The site on this bacterial LSM domain protein posed a problem of mixed chemistry. It was rich in aspartate and glutamate, which are costly to strip of water, yet among them lay nonpolar side chains and exposed strand backbone. A binder had to cover the nonpolar surface while leaving the polar groups with suitable partners. Variants of a 93-residue minibinder were compared here one mutation at a time, each against the parent sequence, meaning the best design up to that step. None was made or assayed, and all structures and binding outcomes were computed.

Target sequence: MSKQLWNYLRSRVQVVTSDGKVIKGFVTDFIDEMDNDEQDEITILIDNPSPDEPTEISLFESEIISIKAIS

Starting binder sequence: DPDPDRWRFLVYVEKDGRYYRVRIVLDKNGNVVKLRAYRVPSDNAYNPEYIPLVNGASYYESNGFIREAVEIARRAYARYPEYRAQMIRVRLQ

Folding the sequences together gives this model.
């Protein structure tokens, strides 16, 4: 079942990714699968990124094991 | 499903007062294997009333920002190769 990613737009979240990363950040954008011809997708501004992390990433729905709003 | 040998970049470009979203997919050697560009609303938040679609990734219109966006994606790949998907925001001249 779809995770309804549009609900997290402008929310802080914790995400567990399919490659095992745990990411906390702010969802800055949502892209509908019809607009990108692939999957529903969110972009996340990472909280306090370390020097070896990008400041913002994107995730397809299939790359998200779990997502929850935090705060 | 994402291909495990692919690195995905979403480059959000502001140029000449217009906003574009460029999807770039690189292979492990930095070769471009997918390129799409969209013109998007002026804000960068989802707004279902204002999701105009522009022509797809094979556009070689004389918008020089396409080549610049690919260069940006390659630098992002080189800097953070452990991240399979990145978002970069840039303003171009």
């Amino acid at each position: 079942m779809s995770k309804q990613l549009w609900n997290y737009l402008r929310s802080r979240v914790q995400v567990v990714t399919s490659d095992g990363k745990v990411i906390k950040g702010f969802v800055t954008d949502f892209i509908d699968e019809m607009d990108n011809d692939e999957q529903d997708e969110i972009t996340i501004l990472i909280d306090n990124p370390s020097p070896d992390e990008p400041t913002e990433i994107s995730l397809f729905e299939s790359e998200i094991i779990s997502i929850k709003a935090i705060s | 499903d994402p291909d495990p040998d692919r690195w995905r970049f979403l480059v959000y470009v502001e140029k000449d007062g217009r906003y574009y979203r460029v999807r770039i997919v690189l292979d492990k050697n930095g070769n471009v294997v997918k390129l799409r560009a969209y013109r998007v609303p002026s804000d960068n938040a989802y707004n279902p009333e204002y999701i105009p679609l522009v022509n797809g990734a094979s556009y070689y219109e004389s918008n020089g920002f396409i080549r610049e966006a690919v260069e940006i994606a390659r630098r992002a790949y080189a800097r953070y190769p452990e991240y399979r998907a990145q978002m970069i925001r840039v303003r171009l001249q």

In the starting model, the binder's fourth strand paired with the target backbone at Glu56, and the preceding binder loop lay against target Asp52, Glu53 and Pro54. Basic side chains from the binder's sheet reached toward the surrounding carboxylates.

When p.Ala85Gly was introduced in the first step, the prediction was much looser binding. Binder Ala85, in the fourth strand, had only grazed target Ile57 and Ser58, yet the variant could not be placed reliably on the target. Such light contacts did not explain so large a loss, although glycine may have made the strand too flexible to hold its shape. The parent sequence was retained.

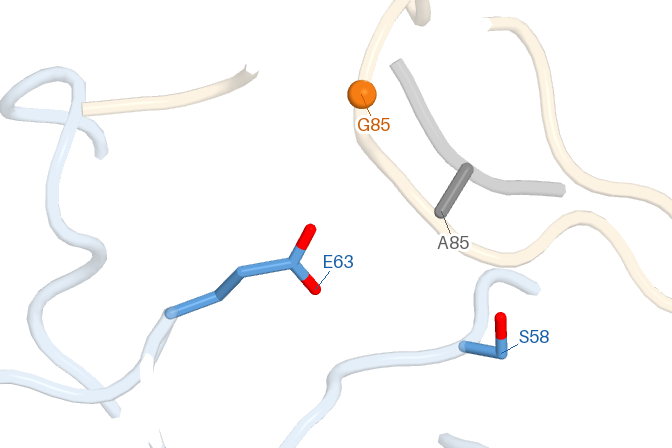
The p.Ala85Gly variant is laid onto the parent pose near target Ser58 and Glu63, with the old side chain in gray, the new in orange and target residues in blue. These views use one predicted model apiece and draw its polar contacts as dashes; the description keeps to bonds found in a majority of the models.

Once the p.Asp1Glu variant was considered, binding was expected to stay about level with the parent sequence. At the binder's amino terminus, Asp1 had brushed target Gln39, whereas Glu1 brushed target Ser62. The mutation preserved the charge and exchanged one marginal contact for another, which probably accounted for the lack of effect. It was not carried forward.

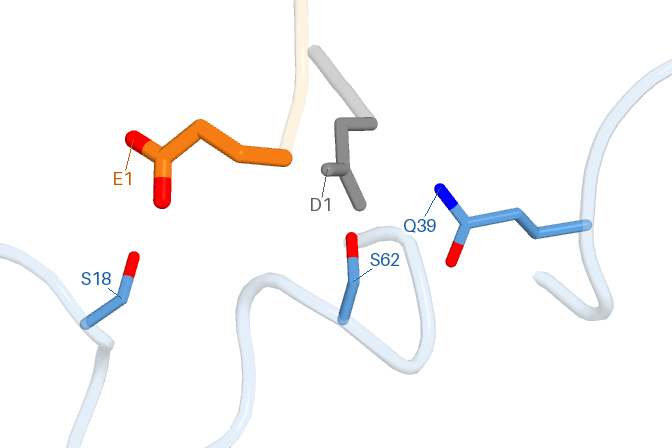
The p.Asp1Glu mutation is shown with target Ser18, Gln39 and Ser62.

What happened to predicted binding with p.Tyr83Arg was that it went down sharply. The binder's loop residue Tyr83 had rested against target Lys21, Glu53, Pro54 and Ile57 and hydrogen-bonded to Glu53. With arginine, no dependable model of the complex emerged. A positive charge might seem suited to an acidic target, but a flexible, charged chain was presumably a poor substitute for a flat ring beside proline, isoleucine and lysine. Tyrosine was kept.

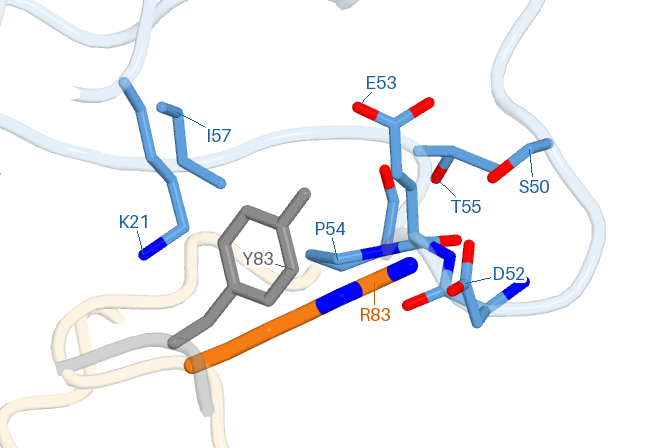
The p.Tyr83Arg variant is laid onto the parent pose near target Lys21, Glu53, Pro54 and Ile57.

Introducing p.Arg8Glu gave far looser modelled binding. Binder Arg8, in the first strand, had lain against target Phe60 and formed a salt bridge with target Glu63. The variant had no well-defined position on the target and was set aside. It probably lost what the arginine side chain had supplied, and may also have been repelled by the nearby carboxylates.

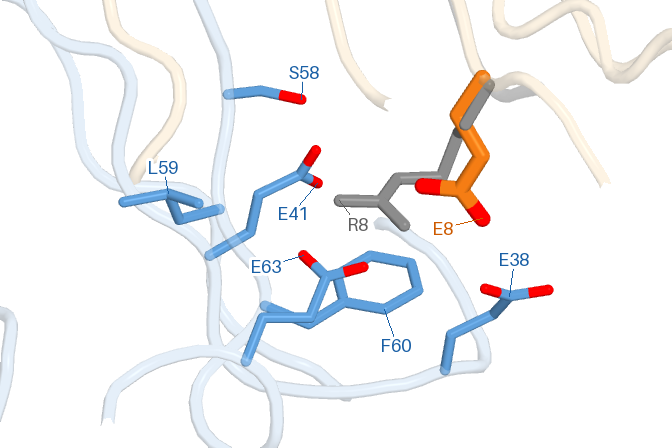
The p.Arg8Glu variant is laid onto the parent pose near target Glu38, Glu41, Phe60 and Glu63.

For the p.Tyr80Phe variant, binding was expected to increase relative to the parent sequence. The binder's loop residue Tyr80 had covered target Asp52, Glu53 and Pro54 and made a hydrogen bond to the Glu53 backbone. Phe80 covered the same residues without that bond. The contacts alone did not explain the gain, but a partly buried hydroxyl can cost more in lost hydration than its hydrogen bond repays. This variant became the parent sequence.

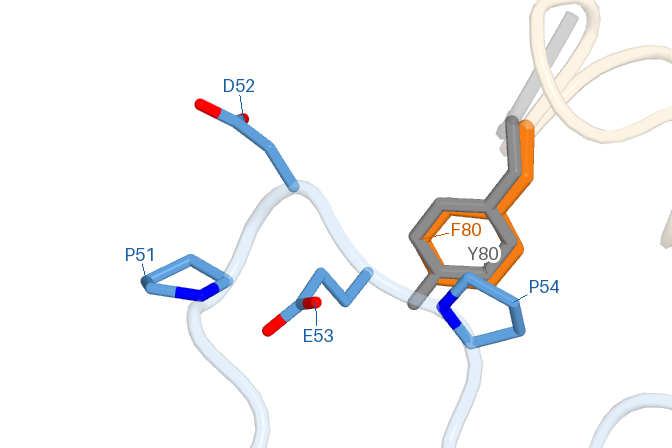
The p.Tyr80Phe mutation is shown with target Pro51, Asp52, Glu53 and Pro54.

With p.Ala85Gly, now applied to the Phe80 background, computed binding went down steeply. In this parent sequence, binder Ala85 shared a main-chain hydrogen bond with target Ser58, whereas the variant again lacked a trustworthy bound arrangement. Glycine has the backbone groups needed for that bond, so the loss suggested a conformational role for alanine, whose methyl group restricts the motion of the chain. Alanine stayed in place.

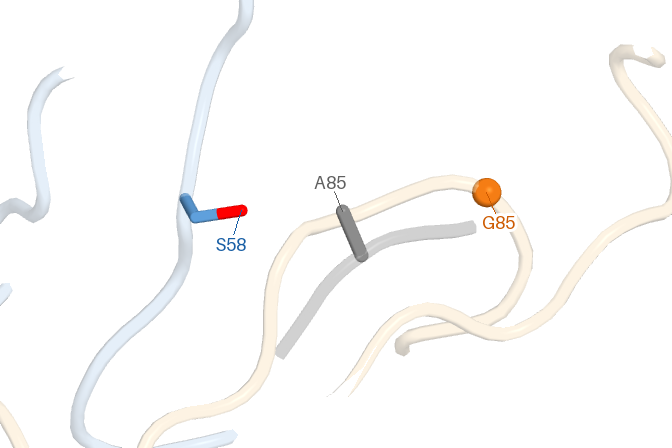
The p.Ala85Gly variant is laid onto the parent pose beside target Ser58.

When p.Arg8Met was introduced, much looser binding was predicted. Binder Arg8 had engaged target Phe60 and Glu63, and with methionine the placement of the binder became uncertain. Methionine offers a long nonpolar chain that could in principle lie on a phenyl ring, but it cannot form a salt bridge. Nonpolar contact alone therefore appeared insufficient, and the mutation was dropped.

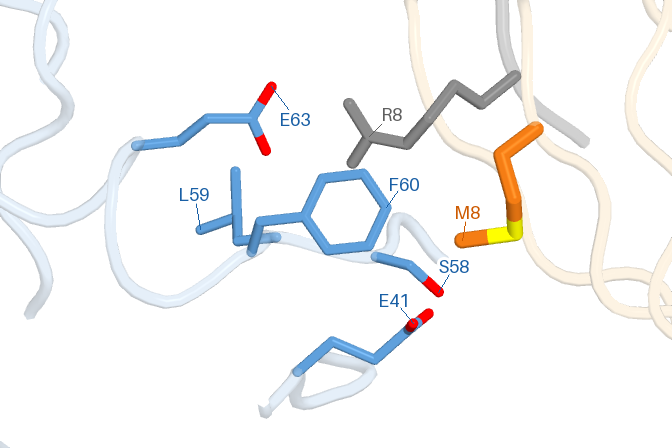
The p.Arg8Met mutation is shown with target Glu41, Phe60 and Glu63.

Once p.Arg8Lys was considered, binding was expected to decrease greatly relative to the parent sequence. Although the positive charge was conserved, no reliable complex was obtained in which lysine took over the contacts with target Phe60 and Glu63. This pointed to a need for arginine's particular geometry. Its planar guanidinium group reaches farther than the lysine amine, can lie flat on an aromatic ring, and donates hydrogen bonds in several directions. Binder Arg8 was retained.

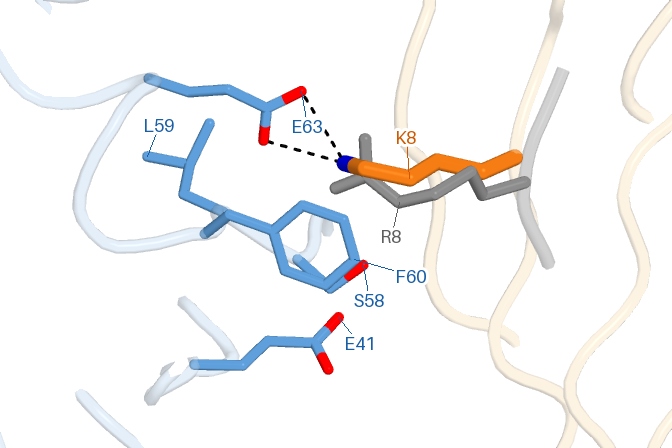
The p.Arg8Lys mutation is shown with target Glu41, Phe60 and Glu63.

What happened to modelled binding with p.Tyr83Phe was that it stayed roughly where it was. Both rings sat against target Lys21, Glu53, Pro54 and Ile57, and in this parent sequence binder Tyr83 had no hydrogen bond to the target to lose. Elsewhere, binder Arg21 gained a hydrogen bond to the backbone of target Asp35, without evident benefit. Taken with the arginine variant, the result suggested that the ring mattered more than the hydroxyl at position 83. The parent sequence was unchanged.

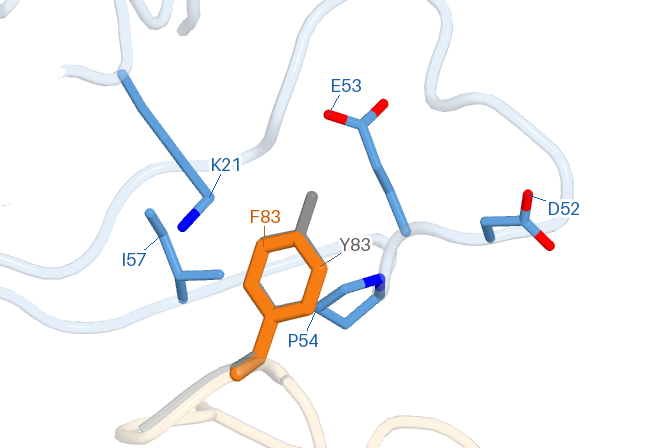
The p.Tyr83Phe mutation is shown with target Lys21, Glu53, Pro54 and Ile57.

Introducing p.Leu10Arg led to far looser predicted binding. Binder Leu10, in the first strand, had made only glancing contact with target Ile31, Glu41, Thr43 and Ser58. The variant could not be positioned with any certainty, despite the possibility of pairing with target Glu41. The longer, charged side chain may have fitted poorly into a partly nonpolar space, and it was not adopted.

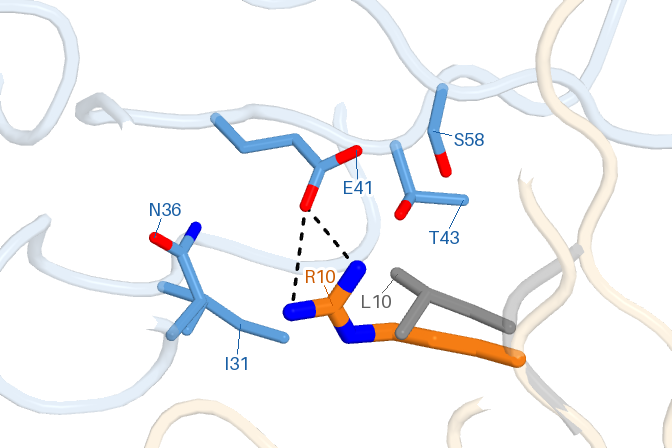
The p.Leu10Arg mutation is shown with target Ile31, Asn36, Glu41, Thr43 and Ser58.

For the p.Leu10Phe variant, binding was expected to fall far below that of the parent sequence. The light contacts of binder Leu10 with target Ile31, Glu41, Thr43 and Ser58 gave way to an unresolved binding mode. Because phenylalanine is also hydrophobic, size or shape was the simplest explanation covering both replacements. Sparse contact apparently did not imply room for a larger residue, and leucine was kept.

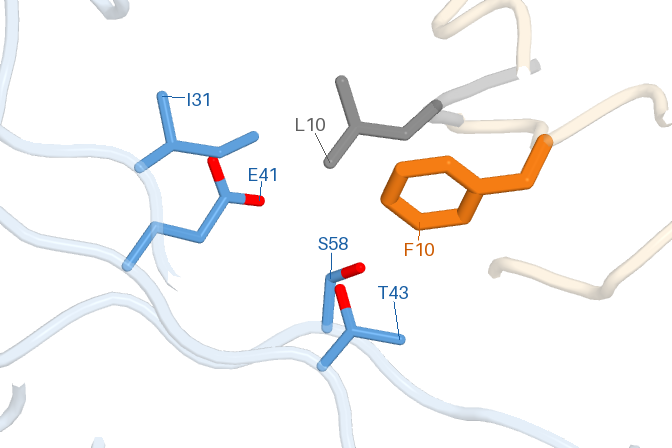
The p.Leu10Phe mutation is shown with target Ile31, Glu41, Thr43 and Ser58.

With p.Arg8Ile, predicted binding went down markedly. Where binder Arg8 had spanned target Phe60 and Glu63, the variant yielded no credible interface. Isoleucine is well suited to strands, but it is short and uncharged, and presumably could reproduce neither the reach nor the ion pairing of arginine. The parent sequence was retained, with acidic, basic and nonpolar replacements all having fared poorly here.

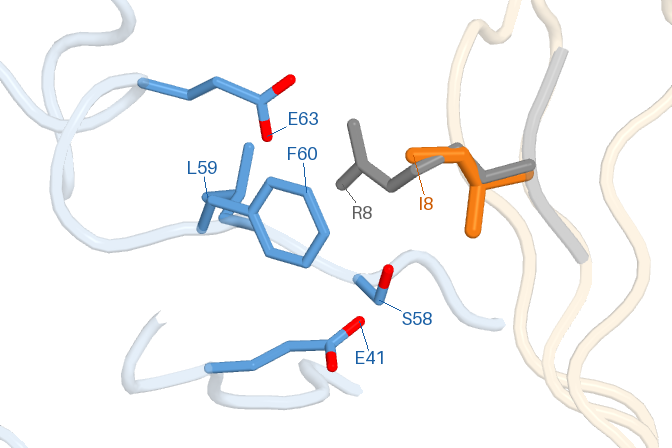
The p.Arg8Ile variant is laid onto the parent pose near target Glu41, Phe60 and Glu63.

When p.Glu82Ser was introduced, the prediction was tighter binding. The binder's loop residue Glu82 had only skimmed target Lys21 and Asp52, whereas Ser82 formed a hydrogen bond to Lys21 through its own backbone. Since the serine hydroxyl did not make that bond, the benefit was probably indirect. Removing a carboxylate near target Asp52 may have eased repulsion and let the loop settle. The mutation joined Phe80 in the new parent sequence.

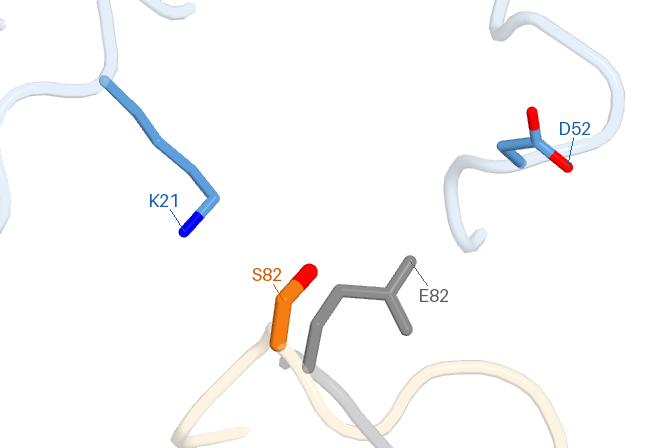
The p.Glu82Ser mutation is shown with target Lys21 and Asp52.

Once the p.Ala85Leu variant was considered, binding was expected to decrease sharply relative to the parent sequence. Binder Ala85 by then both nestled against target Ser58 and shared a backbone hydrogen bond with it. The leucine variant found no convincing position on the target, perhaps because its bulk held the strands apart. Alanine was kept, and seemed to offer a balance between the flexibility of glycine and the size of leucine.

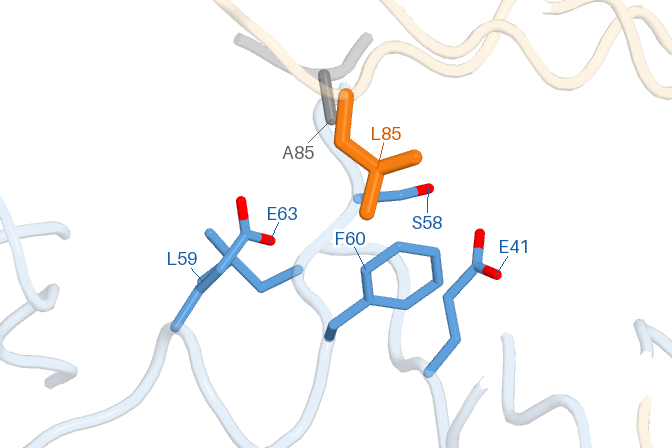
The p.Ala85Leu mutation is shown with target Glu41, Ser58, Leu59, Phe60 and Glu63.

What happened to computed binding with p.Phe80Trp was that it went down. Binder Trp80 preserved the contact with target Asp52, Glu53 and Pro54 and added hydrogen bonding to the backbone of target Pro51 and Glu53. However, binder Ala85 lost its close fit against target Ser58. The larger ring may have shifted the neighbouring strand, at a cost that the added bonds did not cover. Phenylalanine was retained.

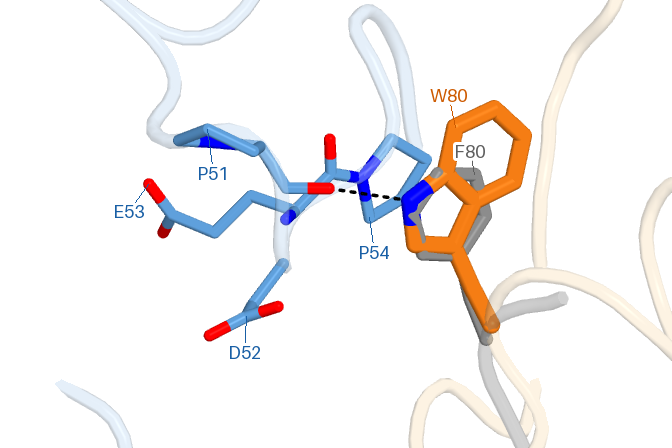
The p.Phe80Trp mutation is shown with target Pro51, Asp52, Glu53 and Pro54.

Introducing p.Met87Val gave tighter modelled binding. Binder Met87, in the fourth strand, had contacted target Thr43 and Glu56 and paired with the Glu56 backbone. Val87 kept these interactions and also lay against target Ile57 and Ser58. Its β-branched side chain favors an extended backbone, which may have steadied the strand pairing. Elsewhere, binder Arg8 gained a salt bridge with target Glu41, and binder Tyr12 came to rest on target Asp29 and hydrogen-bonded to it. In exchange, binder Ser82 lost its bond to target Lys21, and binder Tyr83 drew away from target Lys21 and Ile57. The gain could thus have reflected a broader adjustment of the interface. This variant became the parent sequence.

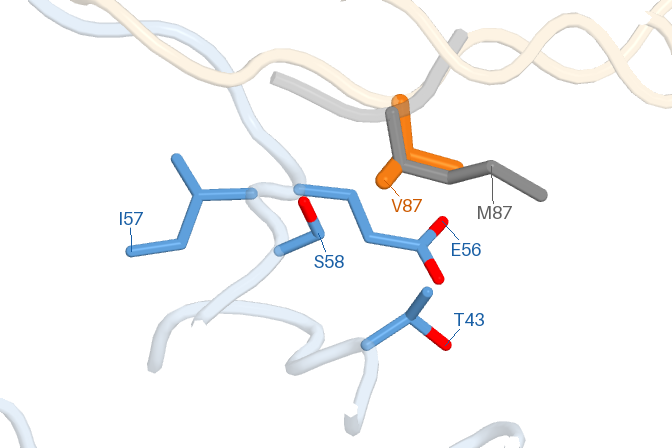
The p.Met87Val mutation is shown with target Thr43, Glu56, Ile57 and Ser58.

For the p.Phe80Tyr variant, binding was expected to stay about level with the parent sequence. Either ring covered target Asp52, Glu53 and Pro54, and the restored hydroxyl made no hydrogen bond to the target. Binder Arg36 gained a salt bridge with target Asp37, while binder Arg21 lost its bridge to target Asp29 and binder Tyr83 its hydrogen bond to target Glu53. The earlier advantage of phenylalanine therefore seemed to depend on the surrounding sequence. The reversion was not carried forward.

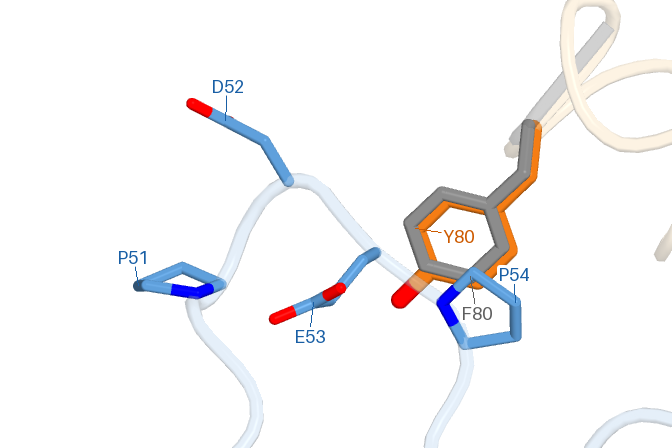
The p.Phe80Tyr mutation is shown with target Pro51, Asp52, Glu53 and Pro54.

The best design overall carried p.Tyr80Phe + p.Glu82Ser + p.Met87Val. It ranked far above the starting design in predicted binding, and its interface was modelled with confidence.

Final binder sequence: DPDPDRWRFLVYVEKDGRYYRVRIVLDKNGNVVKLRAYRVPSDNAYNPEYIPLVNGASYYESNGFIREAVEIARRAYARFPSYRAQVIRVRLQ

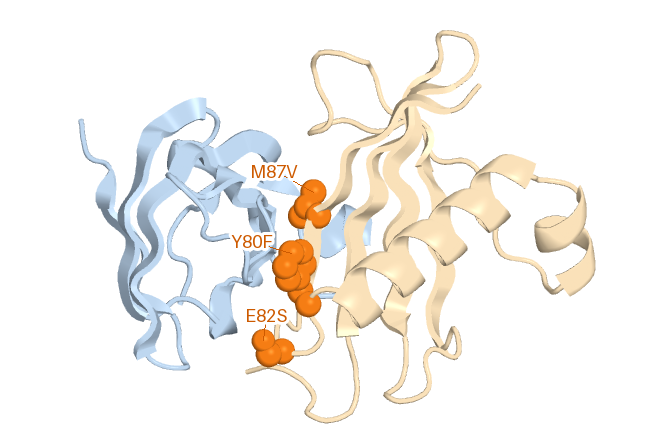
The whole final complex is shown with the target in pale blue, the binder in pale orange and the side chains that differ from the start as orange spheres.

Taken together, the predictions favored a binder whose fourth strand paired with the backbone of target Glu56 and Ser58, with alanine at binder position 85 and valine at 87. In the first strand, they favored arginine at position 8, lying on target Phe60 and bridging to Glu41 and Glu63, and leucine at position 10 against target Ile31. The target loop around Pro54 was best matched by phenylalanine or tyrosine at binder positions 80 and 83, with serine preferred to glutamate at 82. Binder Arg21, Arg23, Lys34 and Arg89 met further target carboxylates, although these positions were never varied. The predictions disfavored glycine or leucine at binder position 85, larger residues at 10, tryptophan at 80, arginine at 83, and every replacement tried for Arg8, even lysine.